Scientist: The target is a YlxR domain-containing protein from Actinomycetes: MARRALPERTCVGCRKRAPASELLRIVAFGDGAGHFSLRPDAARRLPGRGANMHPDPACFAQAVRRRAFGRALRIAGIIDHGVLAEHVDAPTPTTGQPDRSRVASKVGRPT

The starting nanobody, numbered sequentially along its chain, is: QVQLVESGGGLVQAGASLRLSCAASGSTYIDISPYMGWYRQAPGKQRELVAAIDSDSGITNYADSVKGRFTISRDRAKNMVYLQMNSLKPEDTAVYYCNFRLPVGSPGGPSWGQGTQVTVSS

Predicted starting complex, target first:
Amino acid sequence: MARRALPERTCVGCRKRAPASELLRIVAFGDGAGHFSLRPDAARRLPGRGANMHPDPACFAQAVRRRAFGRALRIAGIIDHGVLAEHVDAPTPTTGQPDRSRVASKVGRPT
Amino acid sequence: QVQLVESGGGLVQAGASLRLSCAASGSTYIDISPYMGWYRQAPGKQRELVAAIDSDSGITNYADSVKGRFTISRDRAKNMVYLQMNSLKPEDTAVYYCNFRLPVGSPGGPSWGQGTQVTVSS
Repeated sequence: MARRALPERTCVGCRKRAPASELLRIVAFGDGAGHFSLRPDAARRLPGRGANMHPDPACFAQAVRRRAFGRALRIAGIIDHGVLAEHVDAPTPTTGQPDRSRVASKVGRPT
Repeated sequence: QVQLVESGGGLVQAGASLRLSCAASGSTYIDISPYMGWYRQAPGKQRELVAAIDSDSGITNYADSVKGRFTISRDRAKNMVYLQMNSLKPEDTAVYYCNFRLPVGSPGGPSWGQGTQVTVSS
């Protein structure tokens, strides 16, 4: 199949720009009750808002630590990272805690 | 908008079985949503998740009160979800709703249907 360069996007983990072809698109699925699951969209075919990330454990860990998924996807609630963590071969972070993105203005930077 | 129609409820005796059905339509993204759940709401109580299925991973999840008695299944080709309810108890009396998870920001995001009443007499 023909390959075509995609526009540049910013990795939500390391914050560097890269061609979209080098990044994994991530979409949140919600149930309307404040629970979300993050899912990889490798084919870039899912509708809705996406986040982009290098498909590696380091960028995943940075995105979780910085609570970047909630901000990039504009969601607030309980975020289940498990499917995405498995996809990028990373340890699953603690699930069941609310994503702190809407309060992250006080603690949202990396340190 | 996603249109959800629940059916199959009724009045039954304790120990009986019912099969609930959920028809989903109206959203172009229903066929790509891997996640579906059944919920119930008893009078004066909050809506609670009863059973869920992730068709991509095959993972199912059940409330402790229904494990071993209820089985969720999905027919993605027909856009149907089912809940087989065996060994029904009076505590299962509630209005039952189905819902999908959809990508956040999709047109026609999830909305609740009217539900189907299940009443289990002792």

Colleague: All the structures and binding outcomes here are computed predictions, not measurements.

Scientist: What does mutating the binder's aspartate 54 to glutamine do?

Colleague: Asp54, in CDR2, forms a salt bridge with target Arg39. The modelled interaction gets stronger, and this variant becomes the parent. Gln54 makes no lasting contact and the binder shifts, so the contacts don't readily explain the gain.

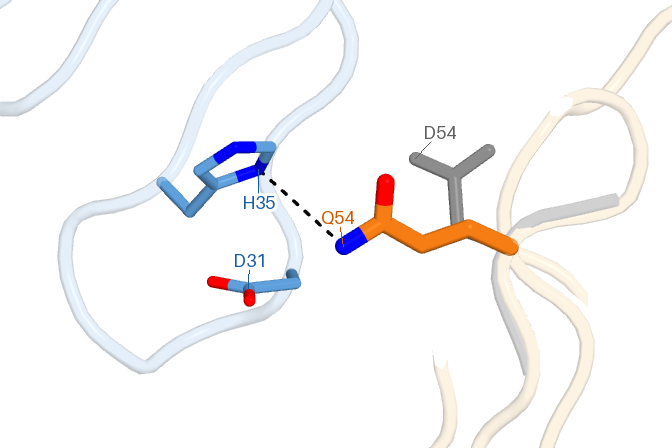
Aspartate 54 to glutamine, with the old side chain gray, the new one orange, and target Asp31 and His35 blue. These views use one predicted model apiece and draw its polar contacts as dashes; a bond that most other predictions lack is treated as absent in the text.

Scientist: And isoleucine 32 to valine with valine 104 to asparagine?

Colleague: Ile32 in CDR1 touches target Leu46. Val104 in CDR3 makes backbone hydrogen bonds with target Ala28 and Arg49 and nestles against Ala28, Phe36 and Ile75. The modelled interaction gets much weaker, with no reliable pose. Polar asparagine may suit that hydrophobic patch poorly, though either mutation could be responsible.

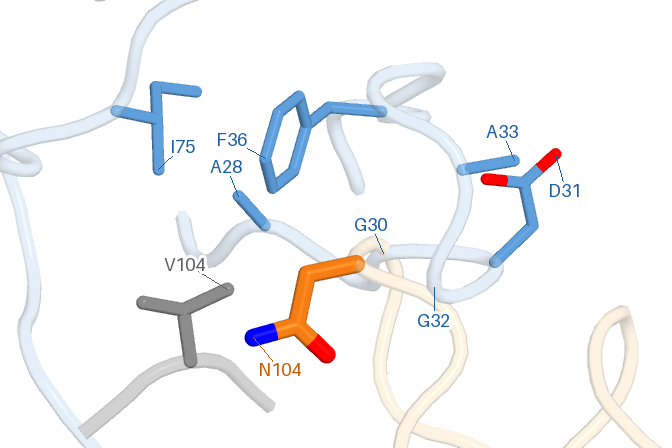
Valine 104 to asparagine, near target Ala28, Phe36 and Ile75.

Scientist: What about proline 103 to tryptophan?

Colleague: This CDR3 proline rests against target Val27, Phe29 and Pro47. Predicted binding is far weaker. No dependable placement emerges; perhaps tryptophan is too bulky, or the loop needs proline's rigidity.

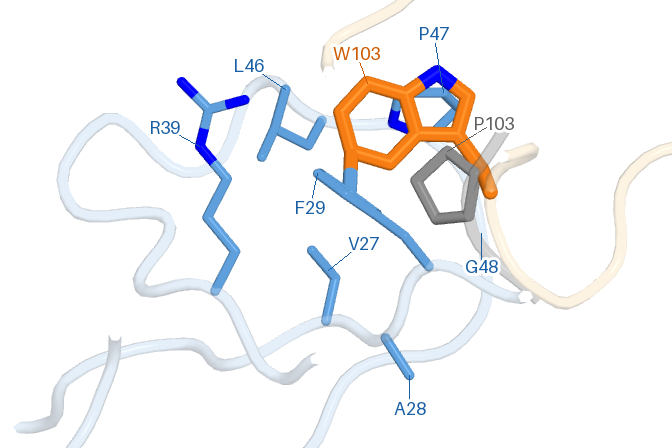
Proline 103 to tryptophan, among target Val27, Phe29 and Pro47.

Scientist: Isoleucine 32 to tyrosine?

Colleague: Ile32 leans on target Leu46. The modelled interaction is essentially unchanged, so the parent stays. Tyr32 only grazes target Phe29 and Arg39, suggesting the Leu46 contact is dispensable.

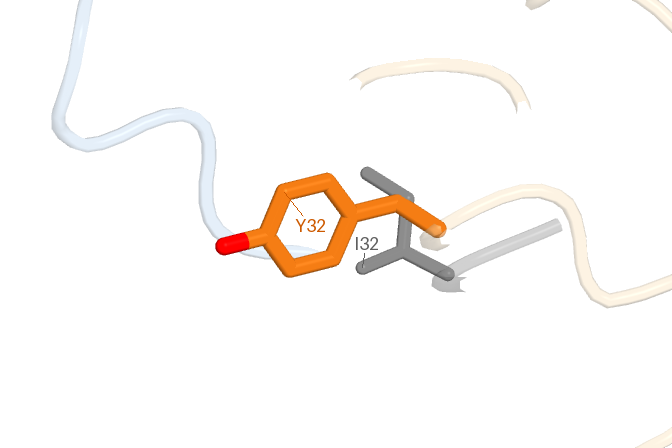
Isoleucine 32 to tyrosine, with no target residue near enough to draw.

Scientist: How about tyrosine 35 to valine with glycine 105 to lysine?

Colleague: Tyr35 in CDR1 lies against target Phe29, Gly30, Asp31 and Ser37, while Gly105 in CDR3 brushes Gly48 and Arg49. Predicted strength holds about level, and neither mutation is kept. Val35 scarcely reaches the target, and Lys105 sits near the like-charged target Arg49. The binder shifts and its Tyr39 hydrogen-bonds to target Asp31, which may compensate.

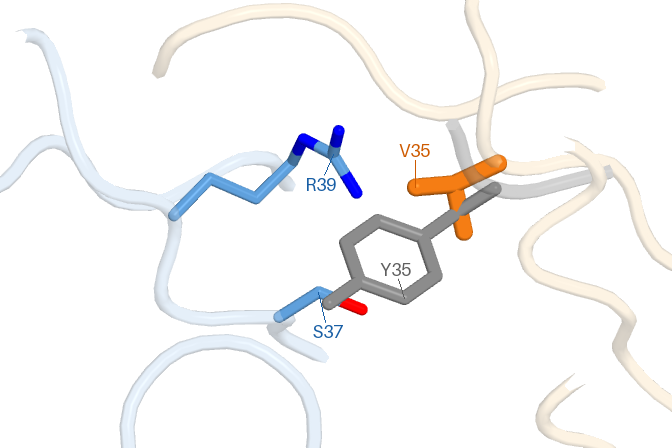
Tyrosine 35 to valine, beside target Ser37 and Arg39.

Scientist: And tyrosine 35 to histidine with serine 106 to threonine?

Colleague: Tyr35 covers that same patch around target Asp31, and Ser106 in CDR3 meets target Pro47. The modelled interaction weakens. The pose is too uncertain to show why, or which mutation matters.

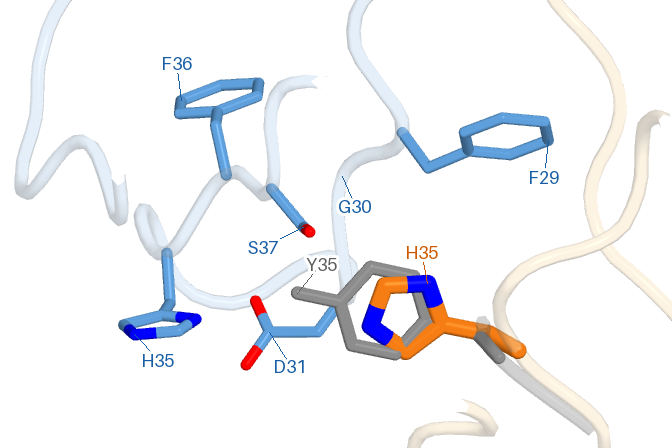
Tyrosine 35 to histidine, near target Phe29, Asp31 and Ser37.

Scientist: Proline 103 to phenylalanine?

Colleague: Pro103 sits among target Val27, Phe29 and Pro47. Replacing it makes the modelled interaction much weaker, without a trustworthy pose. Both aromatic replacements thus point to a need for something compact or rigid.

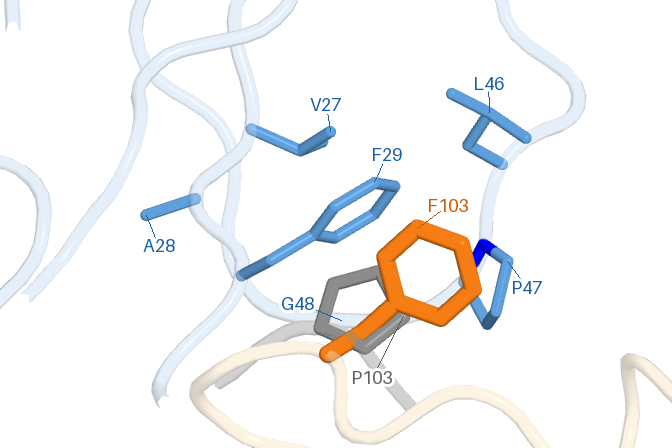
Proline 103 to phenylalanine, among target Val27, Phe29 and Pro47.

Scientist: What of arginine 101 to tyrosine with valine 104 to aspartate?

Colleague: Arg101 in CDR3 touches target Asp31 and hydrogen-bonds to its backbone; Val104 occupies the hydrophobic patch. Predicted binding weakens sharply, and the binder has no clear placement. Burying aspartate's charge would plausibly be costly, though its effect isn't isolated.

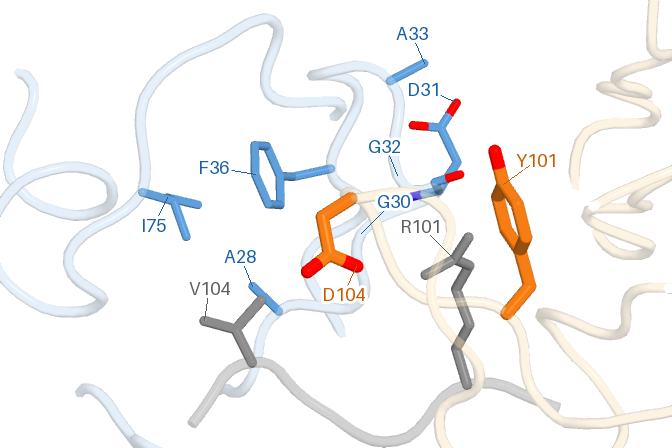
Arginine 101 to tyrosine and valine 104 to aspartate, with target Ala28, Asp31, Phe36 and Ile75.

Scientist: Glutamine 54 to serine with arginine 101 to alanine?

Colleague: Gln54 has no stable partner, and Arg101 contacts target Asp31. The modelled interaction gets much stronger, making this the parent. Ser54 remains unengaged, while Ala101 touches target Phe29. The binder shifts, with its Ile32 reaching target Phe29 and its Tyr35 hydrogen-bonding to the backbone of target His35. Removing the long arginine may allow a better fit, but serine could contribute too.

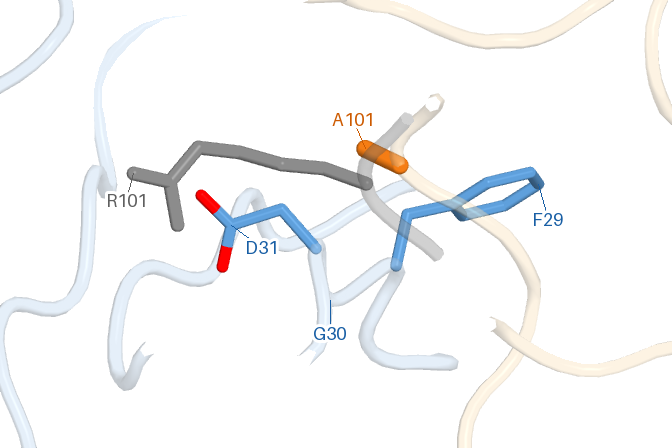
Arginine 101 to alanine, beside target Phe29, Gly30 and Asp31.

Scientist: And tyrosine 35 to tryptophan with leucine 102 to glycine?

Colleague: Tyr35 now contacts target Asp31 and His35, and Leu102 in CDR3 pairs backbones with target Gly30. The result is a far weaker modelled interaction. Trp35 still touches both partners, but the hydrogen bonds from both positions disappear, as does binder Tyr39's hold on target Asp31. Tryptophan's bulk may displace the binder, or glycine may loosen the loop.

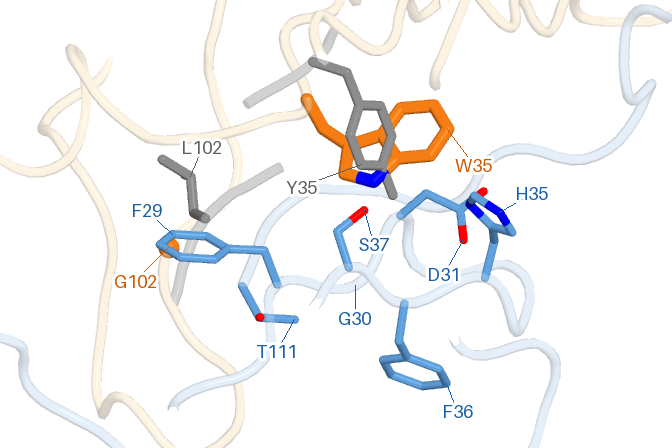
Tyrosine 35 to tryptophan and leucine 102 to glycine, with target Gly30, Asp31 and His35.

Scientist: What about proline 34 to isoleucine with proline 110 to glycine?

Colleague: Pro34 in CDR1 meets target Phe29, Ser37 and Arg39; Pro110 in CDR3 lies along target Gly30 to Gly32. Predicted strength falls steeply. Ile34 loses target Ser37, and Gly110 makes no consistent contact. Both prolines may help shape their loops, though their effects can't be separated.

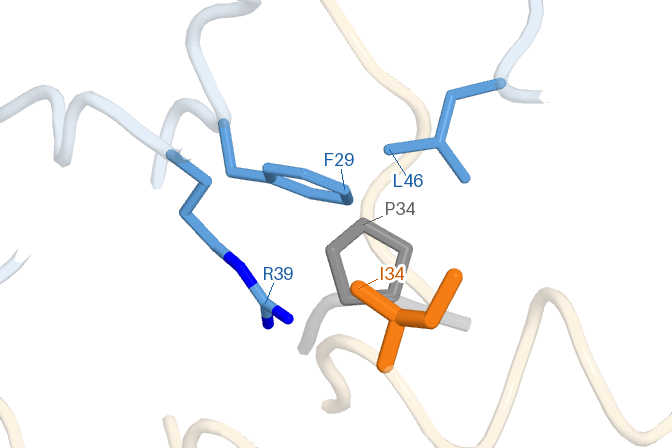
Proline 34 to isoleucine, near target Phe29, Arg39 and Leu46.

Scientist: Tyrosine 29 to isoleucine with valine 104 to tryptophan?

Colleague: Tyr29 in CDR1 rests on target Leu46 and Pro47, and Val104 on target Ala28 and Phe36. The modelled interaction gets weaker. Trp104 keeps its contacts and adds others, including target Ile75, but Ile29 only skims target Phe29, and binder Tyr39 leaves target Asp31. Those losses may outweigh the gains.

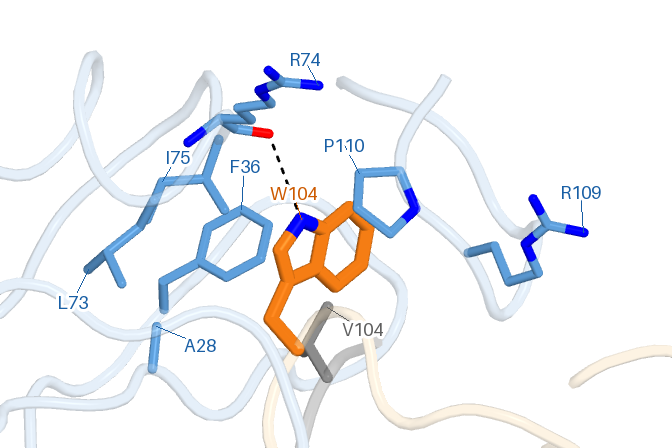
Valine 104 to tryptophan, among target Ala28, Phe36, Arg74 and Ile75.

Scientist: How about tyrosine 35 to arginine with isoleucine 59 to serine?

Colleague: Tyr35 touches target Asp31 and His35, while Ile59 in CDR2 has no regular contact. This strengthens the modelled interaction, and both mutations pass into the parent. Arg35 forms a salt bridge with target Asp31, and lies against and hydrogen-bonds to target His35. Ser59 stays unengaged, so charge pairing is the likelier explanation, though not proven by this pair.

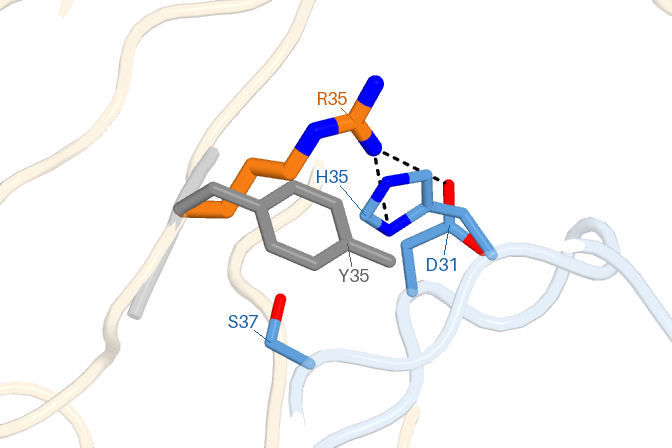
Tyrosine 35 to arginine, beside target Asp31, His35 and Ser37.

Scientist: And isoleucine 32 to glutamate with arginine 35 to lysine?

Colleague: Ile32 sits against target Phe29, and Arg35 spans target Asp31 and His35. Predicted binding becomes much weaker. Glu32 gains a salt bridge with target Arg45 and Lys35 keeps the one with target Asp31, but their contacts with Phe29 and His35 vanish. Salt bridges apparently don't replace the lost packing and hydrogen bonding.

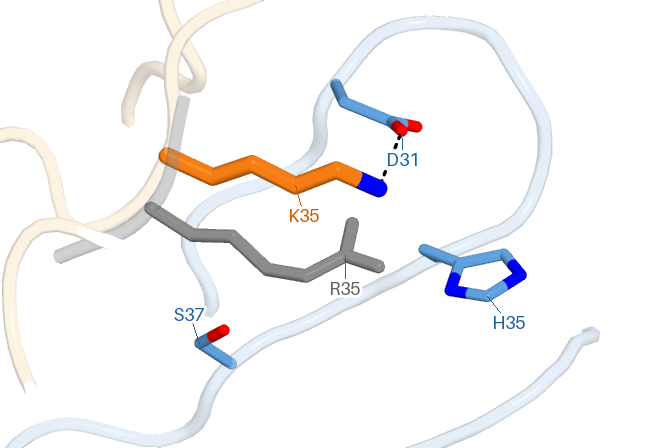
Arginine 35 to lysine, beside target Asp31, His35 and Ser37.

Scientist: Arginine 35 to serine, alone?

Colleague: Arg35 again starts out engaging target Asp31 and His35. The modelled interaction is weaker. Ser35 holds neither, probably because it is too short, which supports a contribution from arginine itself.

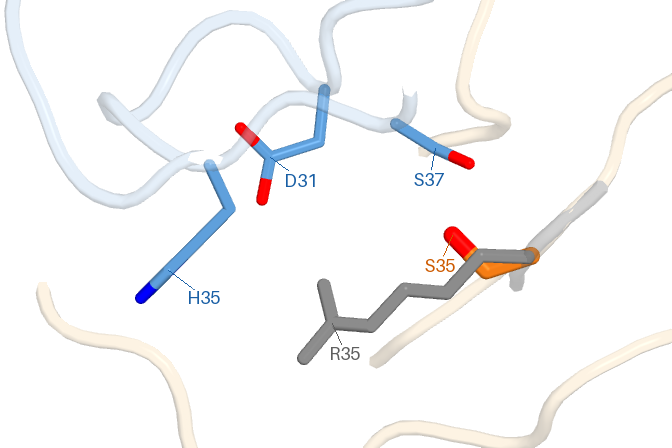
Arginine 35 to serine, beside target Asp31, His35 and Ser37.

Scientist: Arginine 35 to phenylalanine with aspartate 56 to glutamate?

Colleague: Arg35 pairs with target Asp31; Asp56 in CDR2 forms a salt bridge with target Arg39 and touches Val83. Predicted binding weakens. Phe35 lies against target Phe29, Gly30, Asp31 and Ser37 without a charge to offer, while Glu56 keeps its bridge but loses target Val83. Either loss could matter.

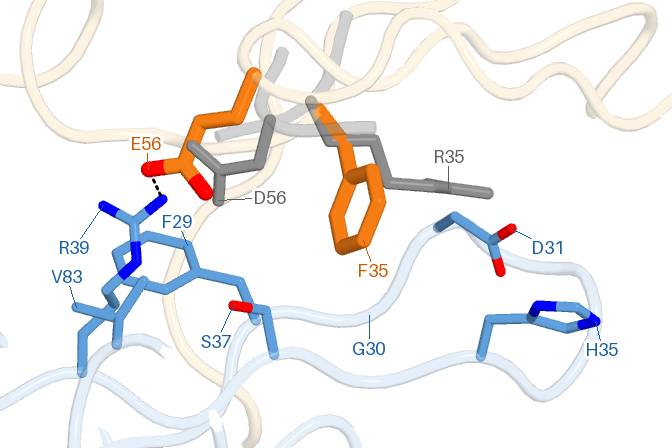
Arginine 35 to phenylalanine and aspartate 56 to glutamate, with target Phe29, Asp31, Arg39 and Val83.

Scientist: Which design comes out best overall?

Colleague: The parent carrying tyrosine 35 to arginine, aspartate 54 to serine, isoleucine 59 to serine and arginine 101 to alanine. Its pose is confidently predicted, and its modelled interaction is much stronger than the starting nanobody's. Its sequence is: QVQLVESGGGLVQAGASLRLSCAASGSTYIDISPRMGWYRQAPGKQRELVAAISSDSGSTNYADSVKGRFTISRDRAKNMVYLQMNSLKPEDTAVYYCNFALPVGSPGGPSWGQGTQVTVSS

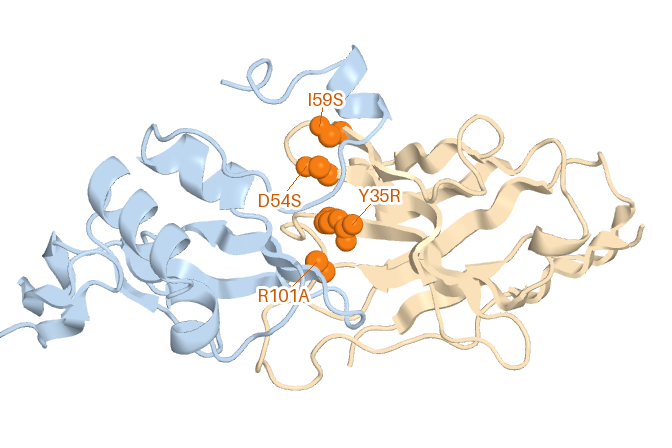
The final complex, with the target pale blue, the binder pale orange and side chains that differ from the start as orange spheres.

Scientist: So what does this target want from a binder?

Colleague: The predictions favor a CDR3 whose backbone, at Leu102 and Val104, pairs with the target strand at Gly30 and Ala28. Compact, nonpolar side chains suit this loop: Ala101 and Pro103 against target Phe29, and Val104 against target Ala28, Phe36 and Ile75. In CDR1, they favor keeping Pro34 on target Phe29 and Tyr29 on target Leu46 and Pro47.

Around that core, they favor arginine at binder position 35, reaching both target Asp31 and His35. Binder Tyr39 also hydrogen-bonds to that aspartate, and binder Asp56 pairs with target Arg39, while position 54 does better uncharged.

They argue against aromatics at 103 and, less certainly because the mutations come in pairs, against polar or charged residues at 104, glycine at 102 or 110, and trading nonpolar packing for a salt bridge at 32.